The target is Stage V sporulation protein G from Hydrogenoanaerobacterium.

Target sequence: MNIKVYSMHLCSSPLVKAIAAITINGKFAVNSIKVVQLDERLIVQMPSIENKQGIHHDLIHPVNEETRKQLEEVILTEYKNKTSGGKQNEQL

Starting nanobody, numbered sequentially along the chain: QVQLQESGGGLVQAGGSLRLSCVASGRISSSDIMVWFRQAPGKERKFVAAIYYDRLYYAESVKGRFTISRDNAKNTVHLQMNSLKPEDTAVYYCHSLPSSSIDEYWGKGTQVTVSS

Here is the predicted structure of the unmutated complex.
């Protein structure tokens, strides 16, 4: 499965560090994926919506461990590249 | 807005156990990231544990001793703390990251004190 990040916007929220969008096999786009920082660890939160009864429904999420790991690796690698390579060089 | 209320803290001897609860005022679901943080006197708030779907995350210092769990029917998250040590002494905070927004919600905290 071919997963590519096609956009990522950094956030100033304490724990939500970025909002990302990906393509799957160059054919489907998934928007509104969050990069979340838990202490030293980053994780990926998939998008959902809340219905009128207040019940959350996932729009899309991985259903197996291999796919989940692939999604995390691709997205978090892009986040780390975007924050480490350019912005870290501006500090002492 | 989601309001969070922690309970279950107290004074316990080293080696003892406590079970913390966090009750949310709104509906919580597996798609929400629920987190426990703690803050020792004079220190920064530190990550303890999180749950997201069936994925459990633990700080290295608590791995094997603490267990996070979620009861969606009761809008409650738990932290079972076993083999407590004096360095676990802190105010423990429940925190919610809903999947449907970028808003973040915090509880008021519950004190845990572990005597040696």
């Amino acid at each position: 499965m071919n997963i590519k990040v096609y956009s990522m916007h950094l956030c100033s929220s304490p724990l939500v560090k970025a909002i990302a969008a990906i393509t799957i096999n160059g054919k489907f786009a998934v928007n509104s994926i969050k990069v979340v920082q838990l202490d030293e660890r980053l994780i990926v939160q998939m998008p959902s919506i809340e219905n009128k009864q207040g019940i959350h429904h996932d729009l899309i999420h991985p259903v197996n461990e291999e796919t989940r790991k692939q999604l995390e690796e691709v997205i978090l690698t892009e986040y780390k590249n975007k924050t480490s390579g350019g912005k870290q060089n501006e500090q002492l | 807005q989601v309001q969070l209320q922690e309970s279950g803290g107290g004074l316990v001897q080293a080696g003892g156990s406590l079970r913390l609860s966090c009750v949310a005022s709104g509906r919580i679901s597996s798609s929400d990231i629920m987190v426990w943080f703690r803050q020792a006197p004079g220190k920064e708030r530190k990550f303890v544990a999180a749950i997201y779907y069936d994925r459990l995350y633990y700080a290295e210092s608590v791995k094997g001793r603490f267990t996070i769990s979620r009861d969606n029917a009761k809008n409650t998250v738990h932290l079972q703390m076993n083999s407590l040590k004096p360095e676990d002494t802190a105010v423990y905070y429940c925190h919610s990251l809903p999947s449907s927004s970028i808003d973040e919600y915090w509880g008021k905290g519950t004190q845990v004190t572990v005597s040696s």

Every structure and binding outcome described here is computed rather than measured.

## Variant 1: I33V

The binder's Ile33, in CDR1, rests against Val36, Ile43 and Gln45 in the target's strands. Shortening it to valine leaves predicted binding about the same, so the starting design remains the running best. Val33 reaches only Gln45, which suggests that the other contacts are individually dispensable.

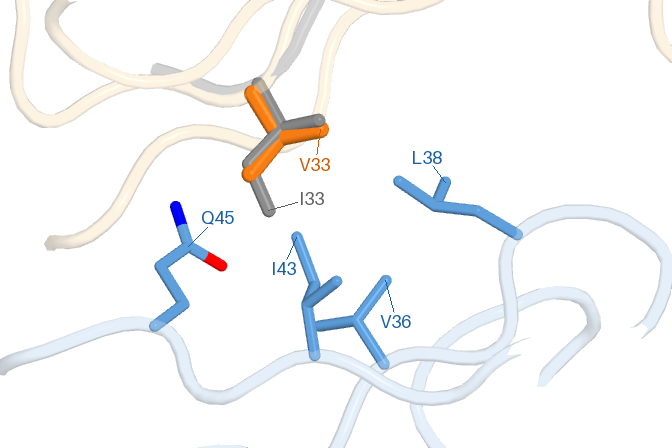
I33V beside target Val36, Leu38, Ile43 and Gln45, with the old side chain gray, the new one orange and the target's residues blue. Here and below, any dashes link polar atoms that lie close in one sampled model; the discussion ignores those that don't recur across predictions.

## Variant 2: L97N

In CDR3, Leu97 touches the target's Leu15 and hydrogen-bonds through its backbone to Gln45. With asparagine here, the prediction is essentially level, and leucine stays. Asn97 keeps the backbone bond and trades the Leu15 contact for a hydrogen bond to the target's Lys34, perhaps an even exchange.

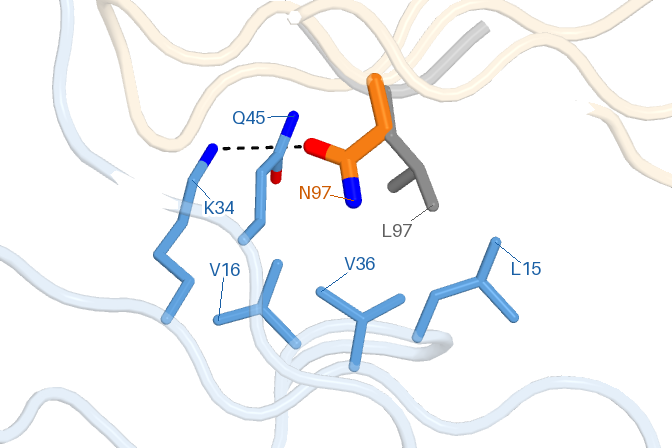
L97N with target Leu15, Val16, Lys34, Val36 and Gln45.

## Variant 3: Y57F

Tyr57 in CDR2 lies against the target's Arg41 and Ile43. Removing its hydroxyl is predicted to strengthen binding, and Y57F enters the running best. Phe57 keeps both contacts and adds the target's Leu38. A wholly nonpolar ring probably suits this patch, where leucine, isoleucine and the arginine's aliphatic stem offer a hydrocarbon surface.

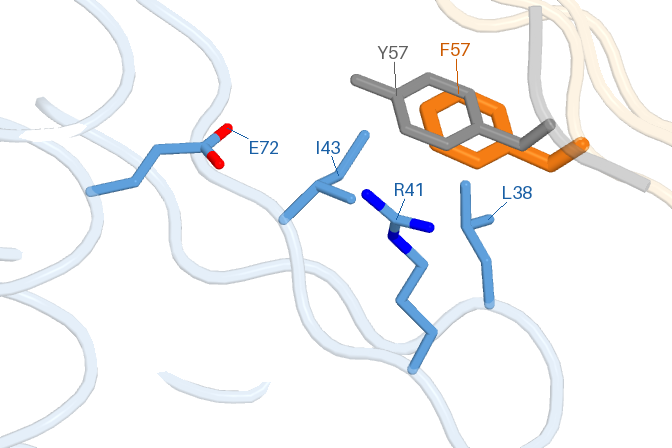
Y57F with target Leu38, Arg41, Ile43 and Glu72.

## Variant 4: I102V

Ile102 in CDR3 contacts Val16 in a target loop. The valine variant is neither a better nor a poorer predicted binder and is set aside. Val102 only grazes the target's Lys34, so the Val16 contact appears to contribute little.

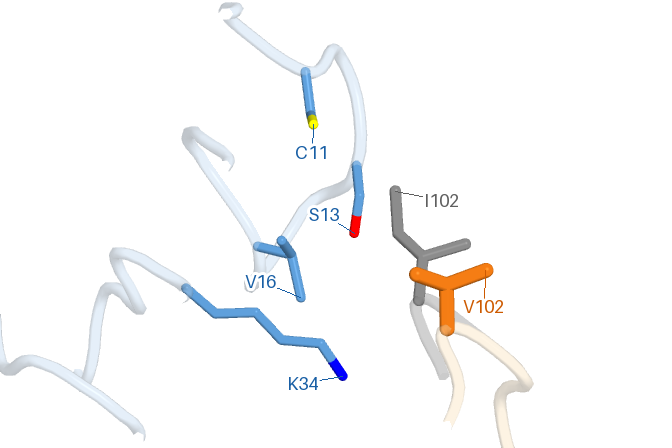
I102V with target Cys11, Ser13, Val16 and Lys34.

## Variant 5: Y53R

Tyr53 in CDR2 leans on the target's Asp58 and hydrogen-bonds to it. Arginine in its place comes out ahead in the prediction and is carried forward. Arg53 forms a salt bridge with Asp58 and also lies against the target's His61. Giving the carboxylate an oppositely charged partner is the likely benefit, although contacts elsewhere shift too.

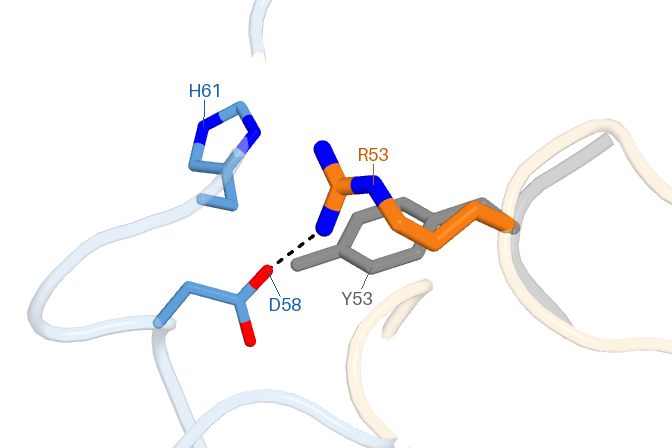
Y53R with target Asp58 and His61.

## Variant 6: I33K

This mutation puts lysine in place of the binder's Ile33, which now touches the target's Val36, Leu38 and Gln45. It is predicted to weaken binding greatly and is rejected. The complex cannot be modelled with confidence, so the new contacts are unknown. Since valine is tolerated, the likely difficulty is fitting a long, charged side chain against a largely nonpolar surface.

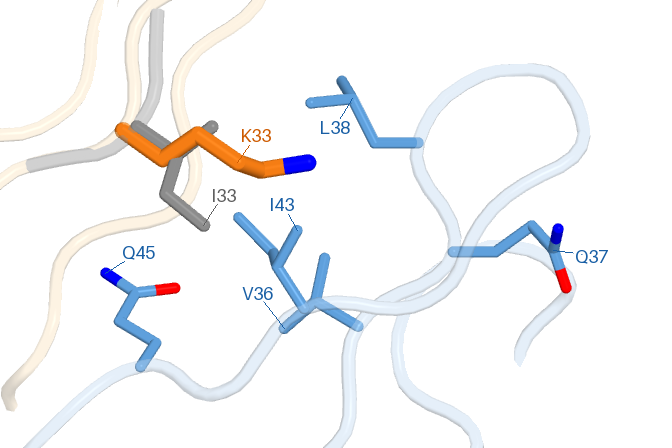
I33K with target Val36, Gln37, Leu38, Ile43 and Gln45.

## Variant 7: I102L

In the running best, the binder's Ile102 only brushes the target's Ser13, Val16, Ile19 and Lys34. Changing it to leucine makes no appreciable difference to predicted binding, and isoleucine is retained. Leu102 sits more firmly against Val16 and Ile19. Together with the valine result, this suggests a position that accepts several aliphatic shapes equally well.

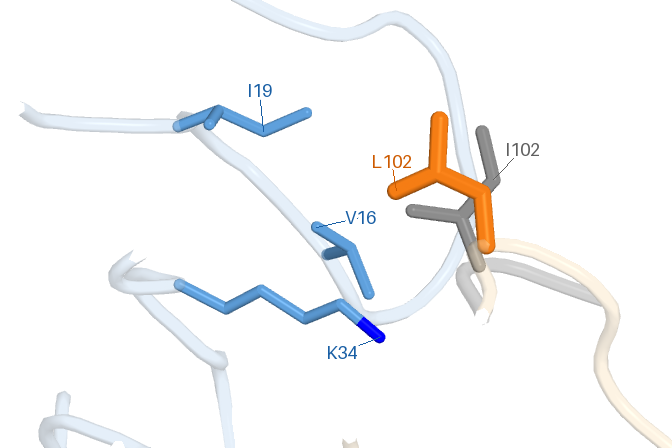
I102L with target Val16, Ile19 and Lys34.

## Variant 8: S99A

Ser99 in CDR3 touches the target's Gln45, hydrogen-bonds to Ser48 and makes a backbone hydrogen bond to Lys34. The alanine variant is a better predicted binder and becomes the running best. Ala99 retains only the Gln45 contact, while the binder's Leu97 regains Leu15 and its Glu104 meets Val16. The lost bonds may barely repay the cost of shedding water, or the loop may settle better; the contacts do not establish which.

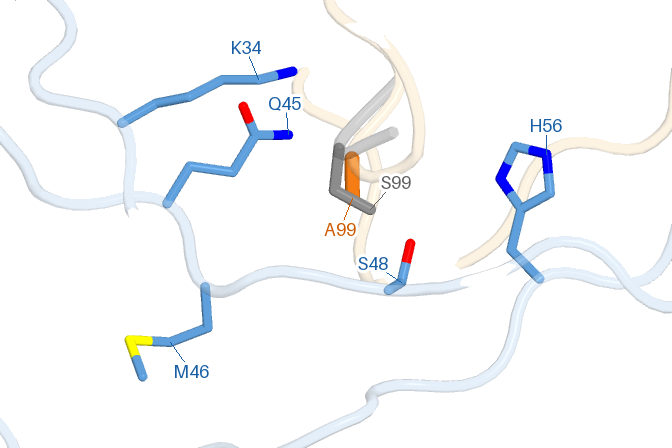
S99A with target Lys34, Gln45, Met46, Ser48 and His56.

## Variant 9: L97V and S101T

Two CDR3 residues change together. Leu97 contacts the target's Leu15 and Val36 and bonds through its backbone to Gln45, while Ser101 bonds through its backbone to Lys34. The pair is predicted to strengthen binding, and both mutations are kept. The backbone bonds persist, and Val97 touches Leu15 but not Val36. Valine and threonine are both beta-branched and may steady the loop, but neither can be credited separately.

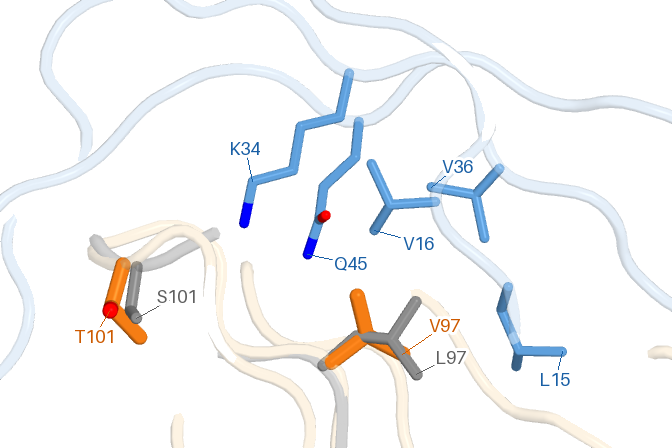
L97V and S101T with target Leu15, Val16, Lys34, Val36 and Gln45.

## Variant 10: A99P

The binder's Ala99, which touches the target's Gln45, becomes proline. This variant comes out behind in the prediction, so alanine stays. Pro99 actually touches more of the target, adding Ser48 and His56, and new hydrogen bonds appear elsewhere. These gains do not explain the result. Proline's ring and missing amide hydrogen may restrict a backbone that alanine leaves free to fit.

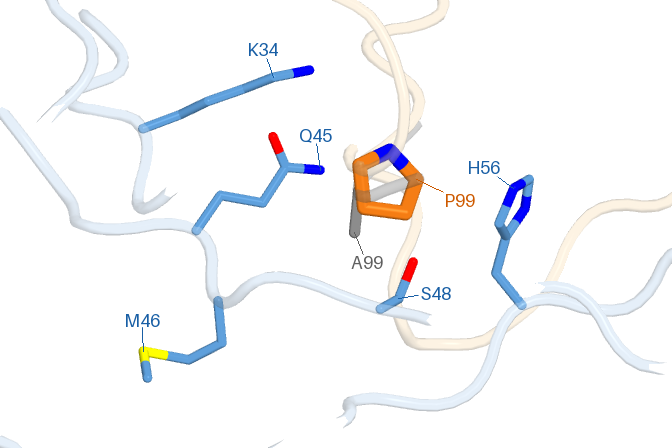
A99P with target Lys34, Gln45, Met46, Ser48 and His56.

## Variant 11: D32L

Asp32 in CDR1 hydrogen-bonds to the target's His56. Leucine here gives a poorer predicted binder and is not adopted. Leu32 lies against His56 without the bond, and in CDR3 Thr101 loses its bond to the target's Lys34 while Glu104 parts from Val16. An aliphatic side chain may suit the histidine poorly enough to disturb the wider fit.

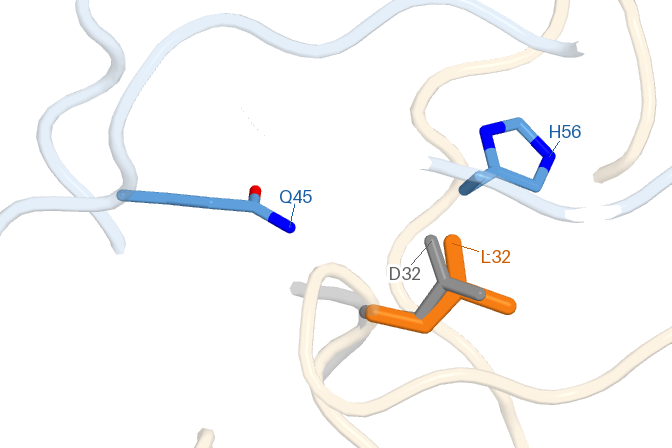
D32L with target Gln45 and His56.

## Variant 12: F57L

The binder's Phe57 spans the target's Leu38, Arg41 and Ile43. Replacing it with leucine is predicted to weaken binding, and the running best is unchanged. Leu57 reaches only Arg41, and the binder's Ile33 picks up Leu38 and Ile43 without making up the loss. Nonpolar character alone seems insufficient, as the patch probably needs the breadth of a ring.

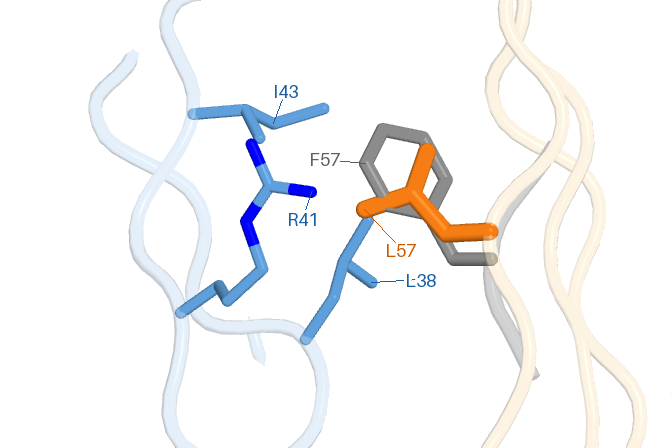
F57L with target Leu38, Arg41 and Ile43.

## Variant 13: Y52I

Tyr52 in CDR2 rests on the target's Ile43 and Gln45 and hydrogen-bonds to the backbone of Met46. With isoleucine instead, the design falls far behind in the prediction and is discarded. Ile52 scarcely reaches Ile43 and Gln45, the bond is gone, and the neighboring Arg53 loses the target's His61. Tyrosine probably supplies both a broad surface and a well-placed hydroxyl, though this mutation cannot separate their contributions.

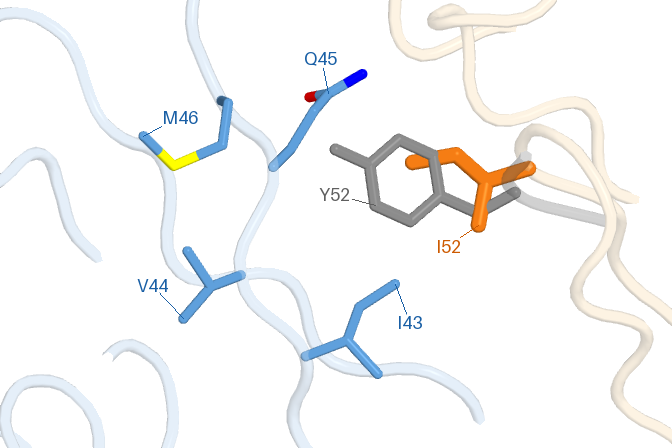
Y52I with target Ile43, Val44, Gln45 and Met46.

## Variant 14: D32H

The binder's Asp32, hydrogen-bonded to the target's His56, now becomes histidine. The prediction puts this variant ahead, making it the running best. His32 lies against His56, and the adjacent Ile33 gains contact with the target's Ile43. Leucine also trades the hydrogen bond for contact yet fares worse, so the advantage plausibly comes from pairing a flat, polar ring with the target's imidazole.

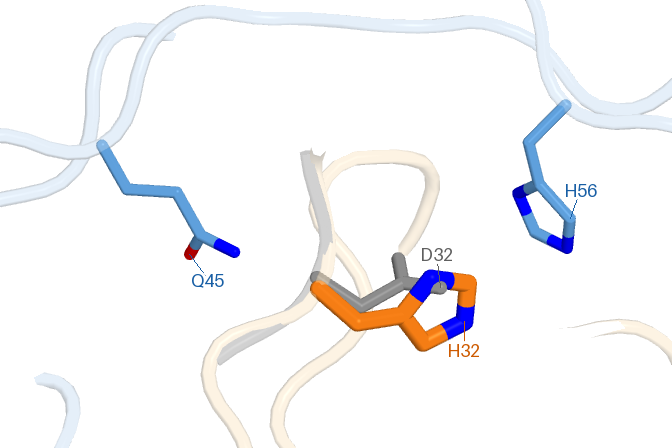
D32H with target Gln45 and His56.

## Variant 15: R55Q

Arg55 in CDR2 meets a target helix, forming a salt bridge with Glu72 while lying against the like-charged Arg68. Neutral glutamine is predicted to weaken binding, so arginine remains. Gln55 still touches Arg68 but has no salt bridge. The attraction to Glu72 apparently outweighs any repulsion between the arginines.

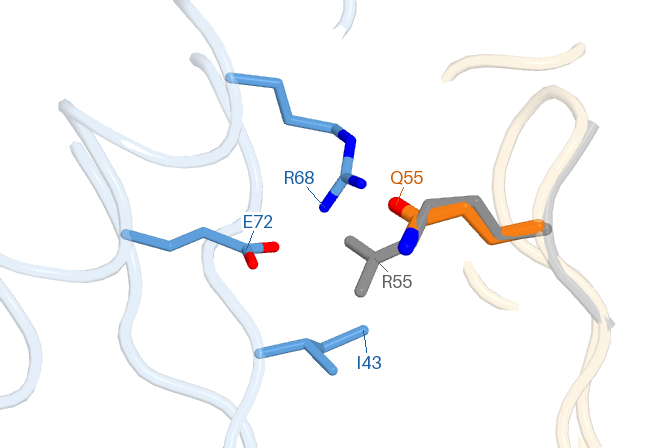
R55Q with target Ile43, Arg68 and Glu72.

## Variant 16: E104L

Glu104 in CDR3 nestles against the target's Pro14, Leu15 and Val16, hydrogen-bonding to the backbone of the latter two. The leucine variant is a far poorer predicted binder and is dropped. Leu104 makes no consistent contact, and the binder's His95 and Ser100 lose the target's Leu15 and Ile49, respectively. Despite its nonpolar side chains, this target loop seems to need an acceptor for its backbone amides.

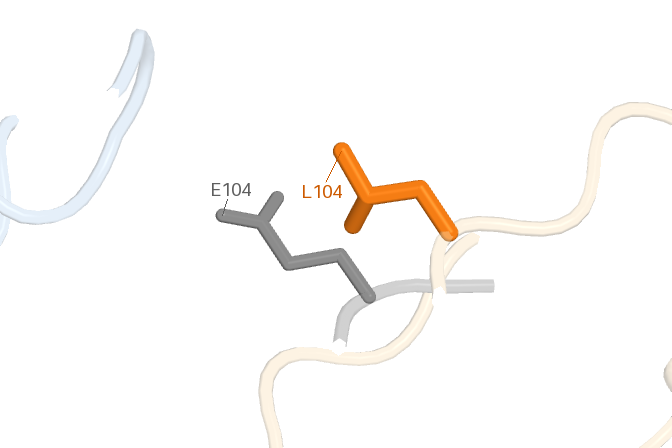
E104L, with the old binder laid onto the new pose and no target residue close enough to be drawn.

## Variant 17: S31G

Ser31 in CDR1 hydrogen-bonds through its backbone to the target's Gln45. Removing its side chain is predicted to weaken binding sharply, and serine is kept. Gly31 preserves the bond and new contacts appear elsewhere, so the contacts do not account for the loss. Glycine's flexibility may make the loop costlier to hold in its bound shape.

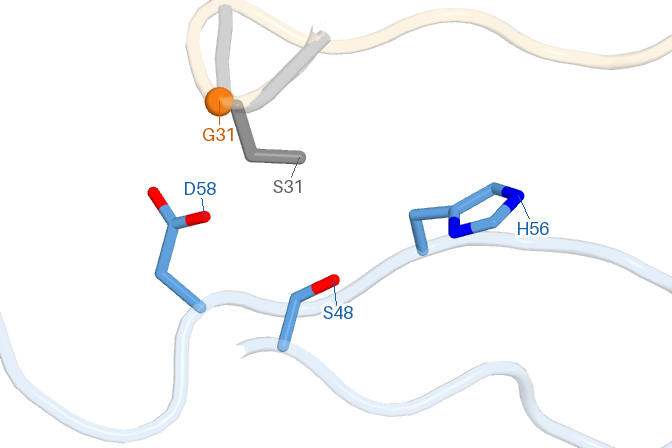
S31G with target Ser48, His56 and Asp58.

## Variant 18: H95I

His95, at the base of CDR3, touches the target's Leu15. Isoleucine comes out roughly even in the prediction, and histidine stays. Ile95 only skims Leu15, and the binder's Glu104 loses some contact with Val16, so these interactions seem to carry little weight.

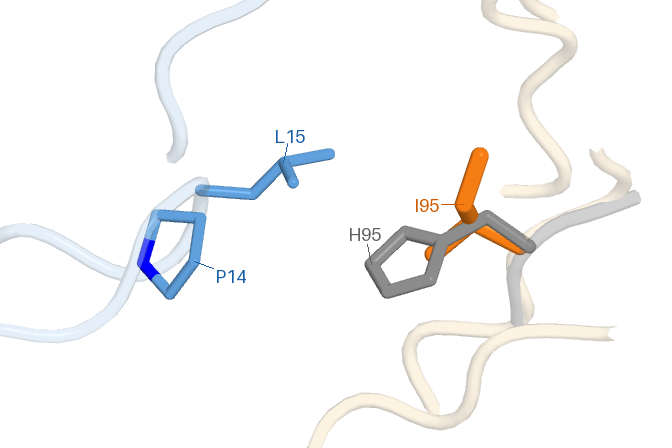
H95I with target Pro14 and Leu15.

## What the target wants

The best design overall is variant 14, which carries D32H, Y53R, Y57F, L97V, S99A and S101T. It is a far better predicted binder than the starting nanobody, and its interface is modelled with confidence.

Final sequence: QVQLQESGGGLVQAGGSLRLSCVASGRISSSHIMVWFRQAPGKERKFVAAIYRDRLFYAESVKGRFTISRDNAKNTVHLQMNSLKPEDTAVYYCHSVPASTIDEYWGKGTQVTVSS

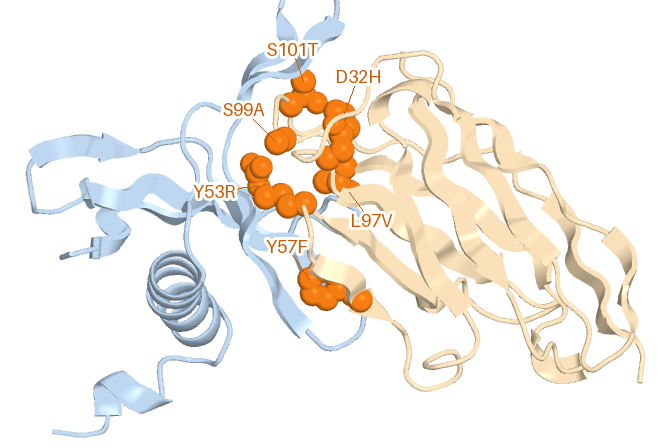
The whole final complex, with the target pale blue, the binder pale orange and the side chains that differ from the start as orange spheres.

The predictions favor nonpolar cover for the target's strands around Val36, Leu38 and Ile43, supplied by an aliphatic residue at binder position 33, phenylalanine at 57 and tyrosine at 52, which also bonds to the Met46 backbone. Around this core they favor specific polar partners: the binder's Arg53 for Asp58, Arg55 for Glu72, His32 for His56, and Glu104 for the backbone of Leu15 and Val16.

Backbone hydrogen bonds from binder positions 31 and 97 to Gln45, and from 98 and 101 to Lys34, complete the modelled interface. Here the predictions prefer serine at 31, alanine at 99, and valine at 97 together with threonine at 101. Positions 95 and 102 tolerate the aliphatic replacements tried.

The largest predicted losses come from lysine at 33, isoleucine at 52, leucine at 104 and glycine at 31. Leucine at 32 or 57, glutamine at 55 and proline at 99 are also disfavored.